Fitting a minibinder to a charged face of a Catovirus protein

A protein surface that mixes charged and oily side chains poses an awkward problem. Opposite charges attract, but polar groups must shed water to meet, and greasy groups pay off only where their shapes fit. The target here, a Catovirus protein containing a GIY-YIG endonuclease superfamily domain, offered such a surface: lysines and arginines around a partly hydrophobic helix.

Target sequence: MENIIENQWSCYILKSLNPLYQNRTYVGSTNSVKRRIRQHNGNLTGGARATSIMRPNEFMCVLTGFPNKISALRCEWLLKHPNGTRKGNEKYSGIIGKINGVNYLLTQSEKWKLRSENCNIKIWIKEDLVGYLDINTFGNNIEVFLC

Starting binder, 65 residues: NEDEEALIEAAVREAAERGLTEEQLEDLRMYLDHKFEDHGSSAALAEEVFEEFLELVEEEEEAQQ

Backbone model:
Amino acid sequence: MENIIENQWSCYILKSLNPLYQNRTYVGSTNSVKRRIRQHNGNLTGGARATSIMRPNEFMCVLTGFPNKISALRCEWLLKHPNGTRKGNEKYSGIIGKINGVNYLLTQSEKWKLRSENCNIKIWIKEDLVGYLDINTFGNNIEVFLC
Amino acid sequence: NEDEEALIEAAVREAAERGLTEEQLEDLRMYLDHKFEDHGSSAALAEEVFEEFLELVEEEEEAQQ
């Protein structure tokens, strides 16, 4: 997390550290990851109701390098709706499911390809989760870092 | 909260009448969905988000020039 450049549009996935919510995740976007995690964990105002229930939260995966707010929002929406539909998909729920959603987004999502494949994206992911990324299938515009 | 889908489609219809592209209309749907998820849906929020979205579109278009 500390290696992530501030003032850059990012799309992130939180996981809950609360034992009652062990597989709970949240997807969002921001231009300040340091401020946003403080908001989600209640150290600053402006969090989200969904993350207040599952506090404390930590970043499990962060995608950075979006050129503007709208492009980060597209990524956030597509991670929440991996087939481009408003219906949820159990396959992409939970910690591992969200990583599978990233794999789908970056390799198979037509909405991503149409509007976002030219973005130079850096993925920052927890070491214990990096094995679930299909890194060898990602395009040359994607770099992966451990955090 | 009000009917979230109806609010989104009304805003998208207004954006279409103003000449936004199909890509921009899809972005507006995504933006409203995000705001409603975070804050609950209402007509007042939809109007606020619509105006904010138009500013973001103008900023993006200027950056590409």

The binder's second helix made most of the contacts, with help from its first and third. Each round mutated the template, meaning the best design so far. All structures and binding effects described here came from computational prediction rather than laboratory measurement.

Round 1. The sequence containing E37R was predicted to bind more loosely, so the template stayed. The binder's Glu37 had formed a salt bridge with target Lys80, despite lying near the like-charged Glu76. The arginine variant could not be placed with confidence, so repulsion from Lys80 is only a plausible explanation.

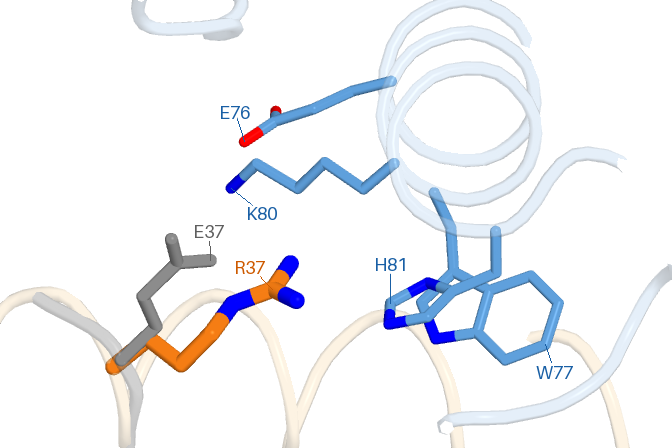
E37R near target Glu76, Trp77, Lys80 and His81, with the old side chain gray, the new one orange and target residues blue. Each close-up shows one of several predicted models, with close polar atoms joined by dashes; only those that persist from model to model count as bonds in the text.

Round 2. The mutation was H34L, and the predicted hold became far tighter. In the binder's second helix, His34 had packed against target Leu73, Glu76 and Trp77, hydrogen bonding to Glu76 and the Leu73 backbone. Leucine gave up those bonds, kept the packing and also reached Lys80. A nonpolar side chain probably suited this spot beside a leucine and a tryptophan better than a polar ring did. This became the template.

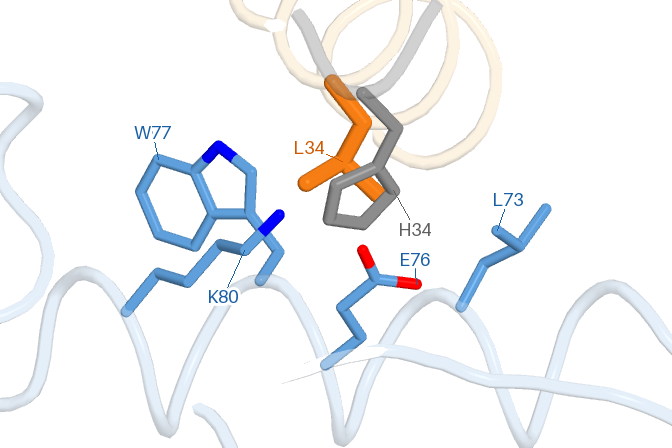
H34L with target Leu73, Glu76, Trp77 and Lys80.

Round 3. After L34F, the binder was predicted to hold on far more loosely than the template. Phenylalanine still touched target Glu76, Trp77 and Lys80 but lost Leu73, and the binder's Tyr31 lost its hydrogen bond to target Lys69. Being hydrophobic was apparently not enough: the large, flat ring seemed to fit less well than branched leucine, which stayed.

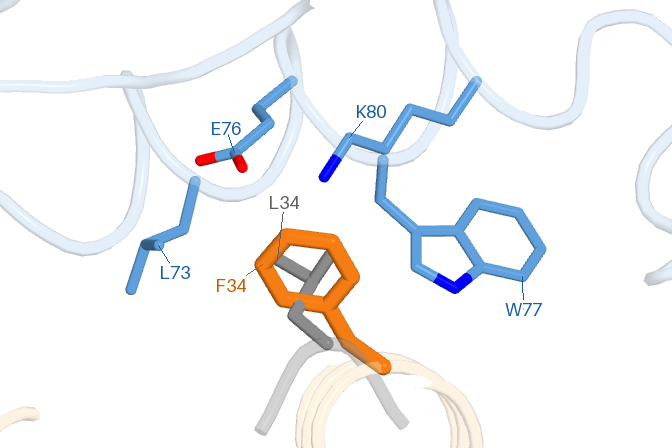
L34F beside target Leu73, Glu76, Trp77 and Lys80.

Round 4. In the V12A variant, the modelled bond with the target was stronger, and the mutation was carried forward. Neither valine nor alanine at this first-helix position touched the target steadily, and the binder's Glu23 lost a salt bridge to target Arg74. The contacts did not explain the gain, though alanine's preference for helices may have helped.

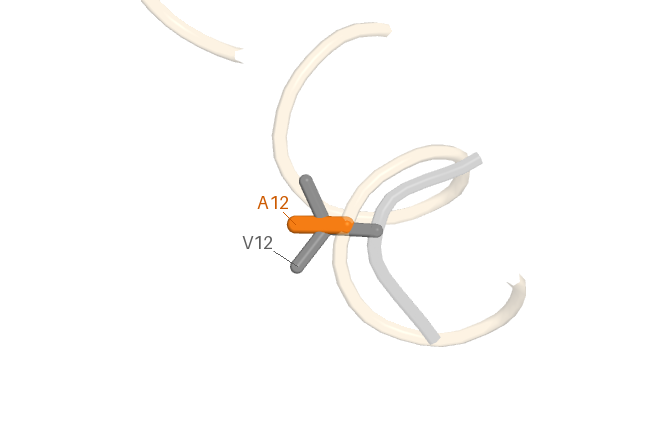
V12A, with no target residue close enough to draw.

Round 5. The sequence containing D38E bound with essentially unchanged predicted tightness and was not kept. The binder's Asp38 had grazed target Tyr26 and Lys80, while the longer glutamate grazed Arg36. One marginal contact seemed to have replaced another.

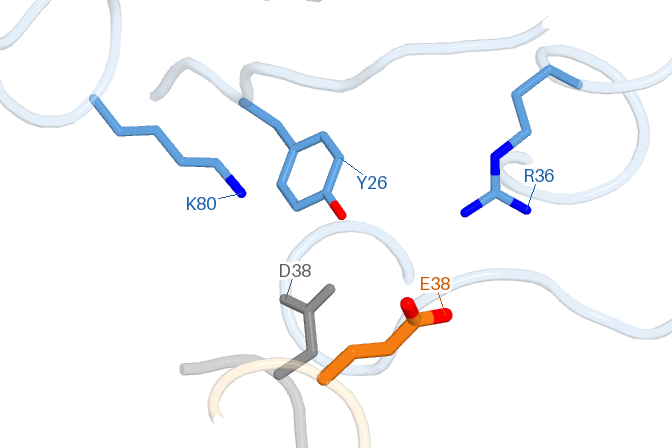
D38E near target Tyr26, Arg36 and Lys80.

Round 6. With E60I, the computed hold was tighter. Glu60, in the binder's third helix, had packed against target Asn68 and Ile70 and hydrogen bonded to Asn68. Isoleucine kept only the packing, probably giving Ile70 a better partner than a charged group. The binder's Glu23 and Glu26 also gained contacts with target Arg115 and Lys111, respectively. E60I joined the template.

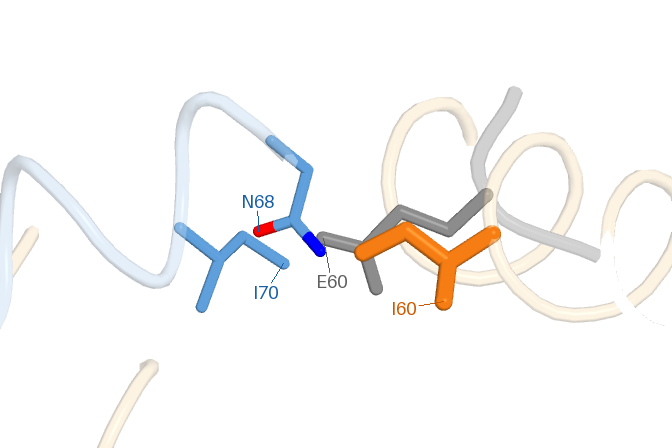
E60I against target Asn68 and Ile70.

Round 7. After D38E, now on the updated template, the binder was expected to hold on about as tightly as before. Aspartate had only brushed target Tyr26, and glutamate found no steady partner, so the extra reach apparently bought nothing. Asp38 remained.

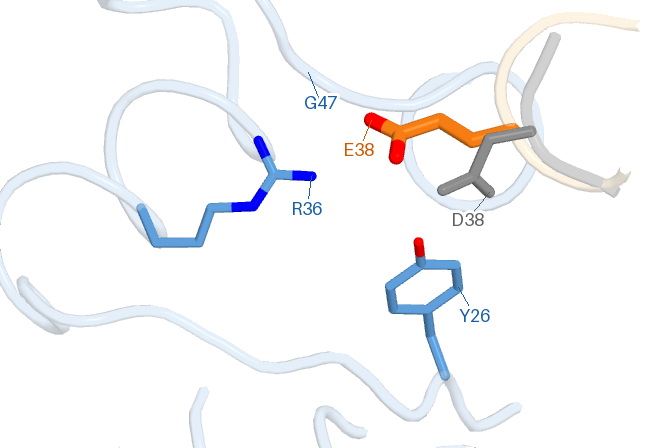
D38E with target Tyr26, Arg36 and Gly47.

Round 8. In the E5D variant, predicted binding roughly matched the template's, and it was set aside. Shortening this first-helix side chain reduced a salt bridge with target Arg86 to a glancing touch, and the binder's Glu52 lost its bridge to target Lys69. Neither pairing seemed essential.

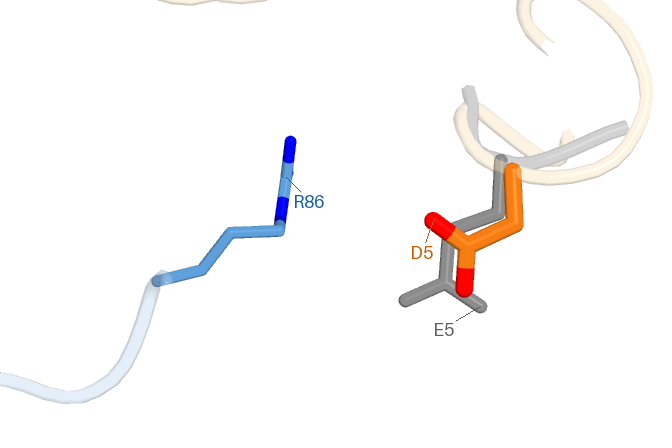
E5D beside target Arg86.

Round 9. The sequence containing E52D was predicted to bind with much the same tightness. Both acids formed a salt bridge from the binder's third helix to target Lys69, whose flexible side chain could presumably accommodate either length. The template kept Glu52.

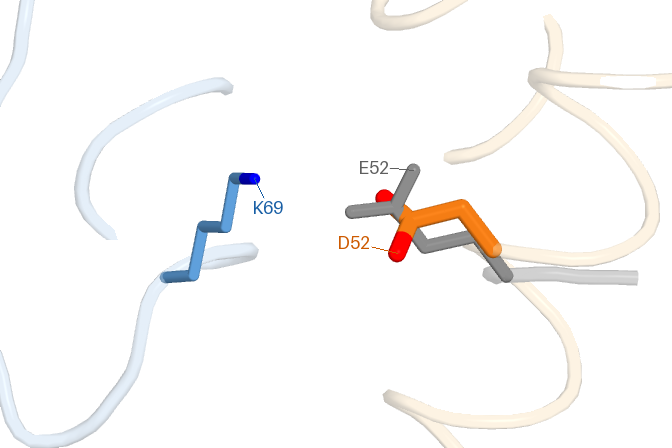
E52D beside target Lys69.

Round 10. Next came E23K, and the modelled hold was neither tighter nor looser. The binder's Glu23 had packed against target Arg115 and formed a salt bridge with it; lysine made a backbone hydrogen bond there instead. Tolerance of a charge reversal suggested that the bridge contributed little. The mutation was not adopted.

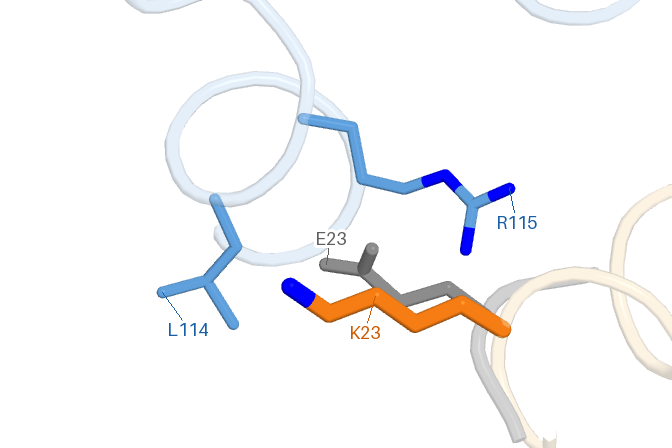
E23K near target Leu114 and Arg115.

Round 11. After D33Y, the binder was predicted to hold on far more loosely, and Asp33 stayed. That second-helix aspartate had packed against target Trp77 and Arg86, with a hydrogen bond to the former and a salt bridge to the latter. The tyrosine variant yielded no reliable arrangement of the complex. Its bulk may have been hard to accommodate, but no contacts could confirm that.

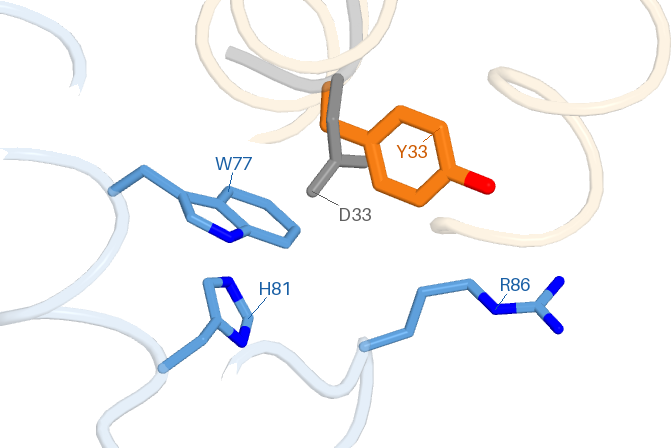
D33Y near target Trp77, His81 and Arg86.

Round 12. In the M30Y variant, the computed bond was about as strong as in the template. Tyrosine packed against target Arg74 and Trp77 just as the binder's methionine had, suggesting room for a ring but no reward for one. Met30 was retained.

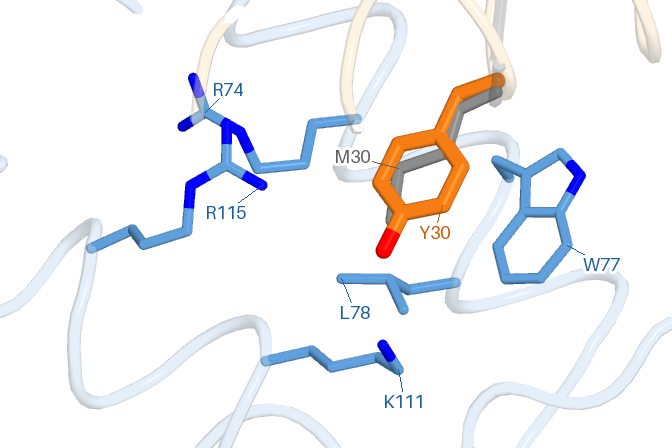
M30Y among target Arg74, Trp77, Leu78, Lys111 and Arg115.

Round 13. The sequence containing D33H showed little change in predicted tightness and was not kept. Histidine preserved the packing on target Trp77 and Arg86, lost the hydrogen bond to Trp77, and replaced the Arg86 salt bridge with a hydrogen bond. Negative charge was therefore apparently optional at binder position 33, making size or shape the likelier problem with tyrosine.

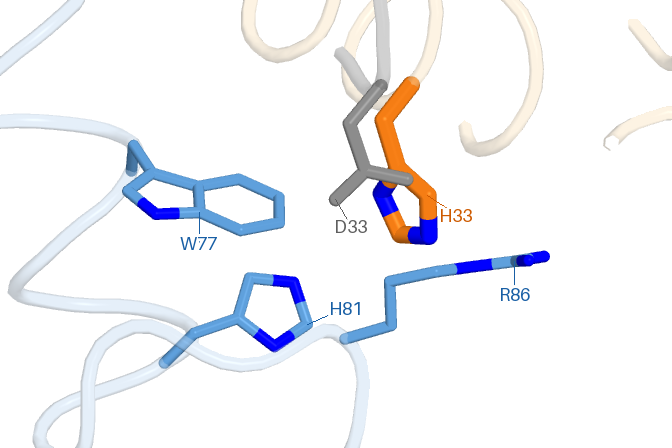
D33H with target Trp77, His81 and Arg86.

Round 14. Y31F left the expected hold about the same. Removing the hydroxyl from the binder's Tyr31 cost the hydrogen bond to target Lys69, while the ring still lay against Leu73. That bond seemed dispensable, which also made its loss an unlikely main cause of the round 3 result. Tyr31 stayed.

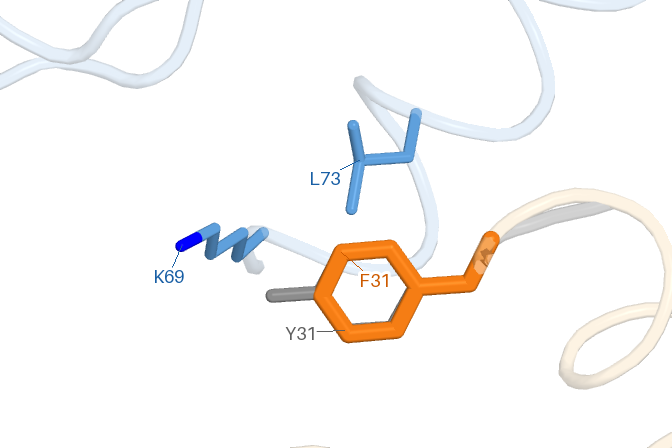
Y31F beside target Lys69 and Leu73.

Round 15. After I60R, the binder was predicted to hold on more loosely than the template. Arginine abandoned isoleucine's packing on target Asn68 and Ile70, forming a salt bridge with Glu117 but approaching the positive Arg74. The new bridge apparently could not offset lost packing and possible repulsion, so Ile60 remained.

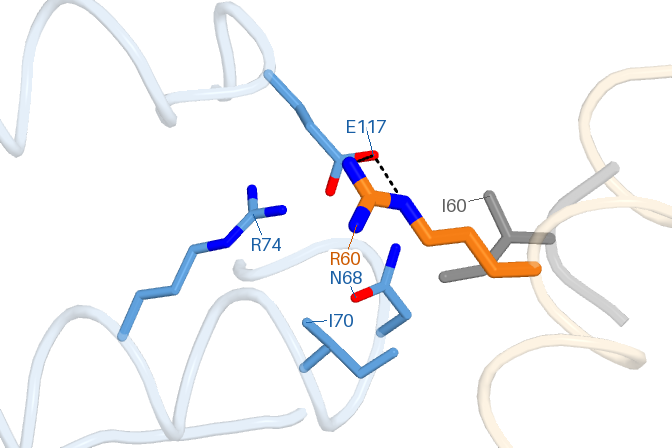
I60R among target Asn68, Ile70, Arg74 and Glu117.

Round 16. In the variant combining E4P, D38E and E55R, the predicted bond was stronger, and all three entered the template. Binder position 4, in the first helix, went from a salt bridge with target Arg86 to a faint touch. Position 38 went from brushing target Tyr26 to a salt bridge with Arg36. Position 55, in the third helix, made no steady contact before or after. No single mutation could be credited, especially as D38E alone had twice made no clear difference.

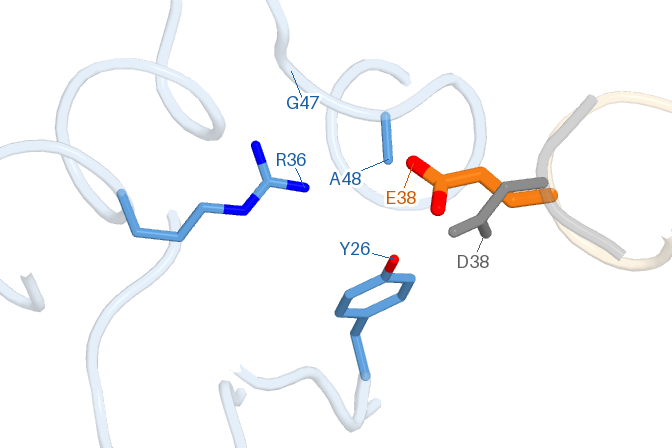
D38E near target Tyr26, Arg36, Gly47 and Ala48.

Round 17. The sequence containing E38K was modelled to bind about as tightly, and Glu38 stayed. Lysine traded the salt bridge with target Arg36 for one with Glu76, while coming near the like-charged Lys80. With partners of both signs within reach, this binder position seemed indifferent to charge.

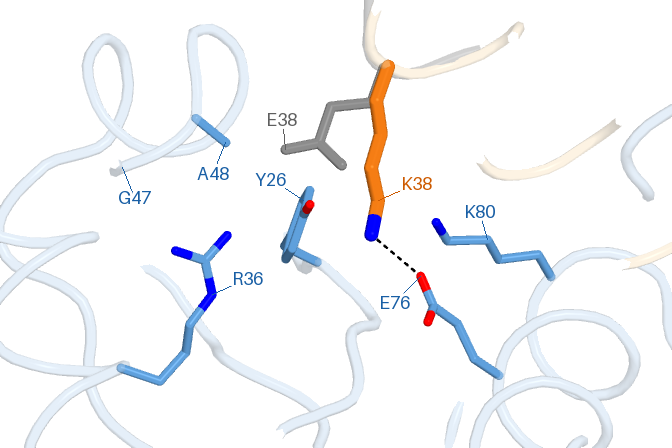
E38K among target Tyr26, Arg36, Glu76 and Lys80.

Round 18. With E23L, the predicted hold was neither tighter nor looser. The binder's Glu23 now merely packed against target Arg115; leucine did likewise and added a backbone hydrogen bond. Acidic, basic and oily side chains had all served similarly here, suggesting little selectivity. The template was unchanged.

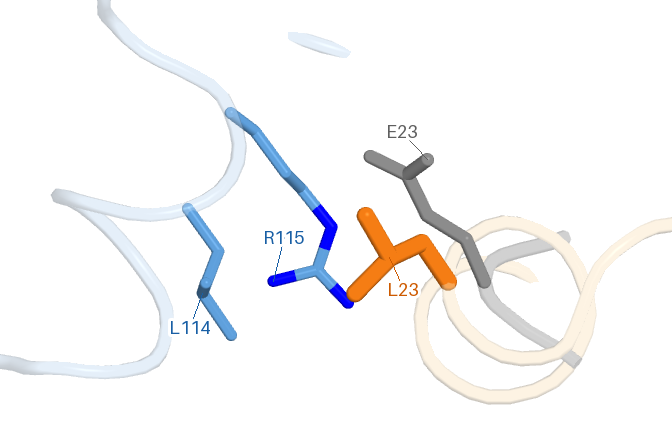
E23L beside target Leu114 and Arg115.

Round 19. After E26Y, the binder was expected to hold on more loosely, and the mutation was dropped. Glu26, in the binder's second helix, had formed a salt bridge with target Lys111, whereas tyrosine packed against Arg115. An acid probably suited this positive patch better than an aromatic ring.

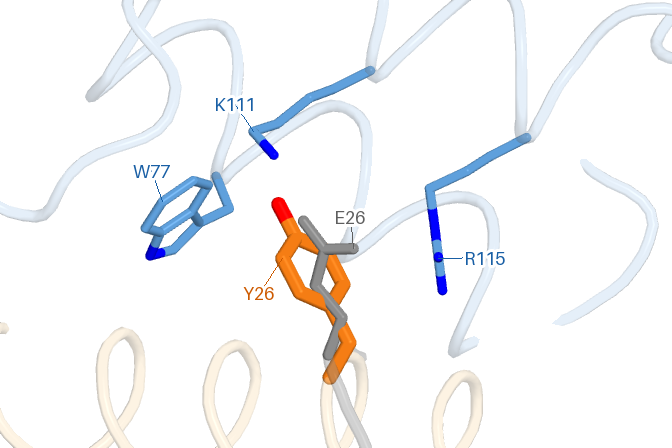
E26Y near target Trp77, Lys111 and Arg115.

The best design was the round 16 template, carrying E4P, V12A, H34L, D38E, E55R and E60I. It was predicted to bind far better than the starting design, with a confidently modelled interface.

Final binder: NEDPEALIEAAAREAAERGLTEEQLEDLRMYLDLKFEEHGSSAALAEEVFEEFLRLVEEIEEAQQ

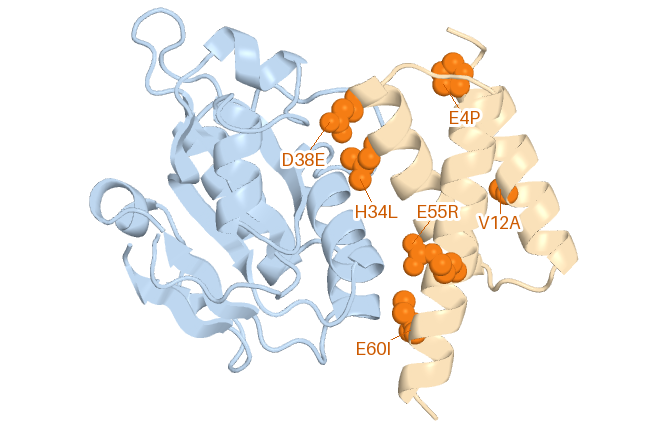
The final complex, with the target pale blue, the binder pale orange and side chains that differ from the start as orange spheres.

For this target, the predictions favored well-fitted hydrophobic packing flanked by acids. The clearest preferences were leucine at binder position 34, against target Leu73 and Trp77, and isoleucine at 60, against target Asn68 and Ile70. Binder position 30 accepted methionine or tyrosine, 31 either tyrosine or phenylalanine, and 33 aspartate or histidine. Glutamate was preferred over the lone alternatives tried at 26, facing target Lys111, and at 37, near target Lys80. The binder's Asp27 paired with target Arg74 and Arg115, and its Phe53 and Leu56 covered target Ile70, though these three were never varied.

Binder positions 5, 23, 38 and 52 were forgiving of the mutations tried, and an extra polar contact was no guarantee of better predicted binding. The choices to avoid, according to the predictions, were phenylalanine at 34, tyrosine at 26 or 33, and arginine at 37 or 60.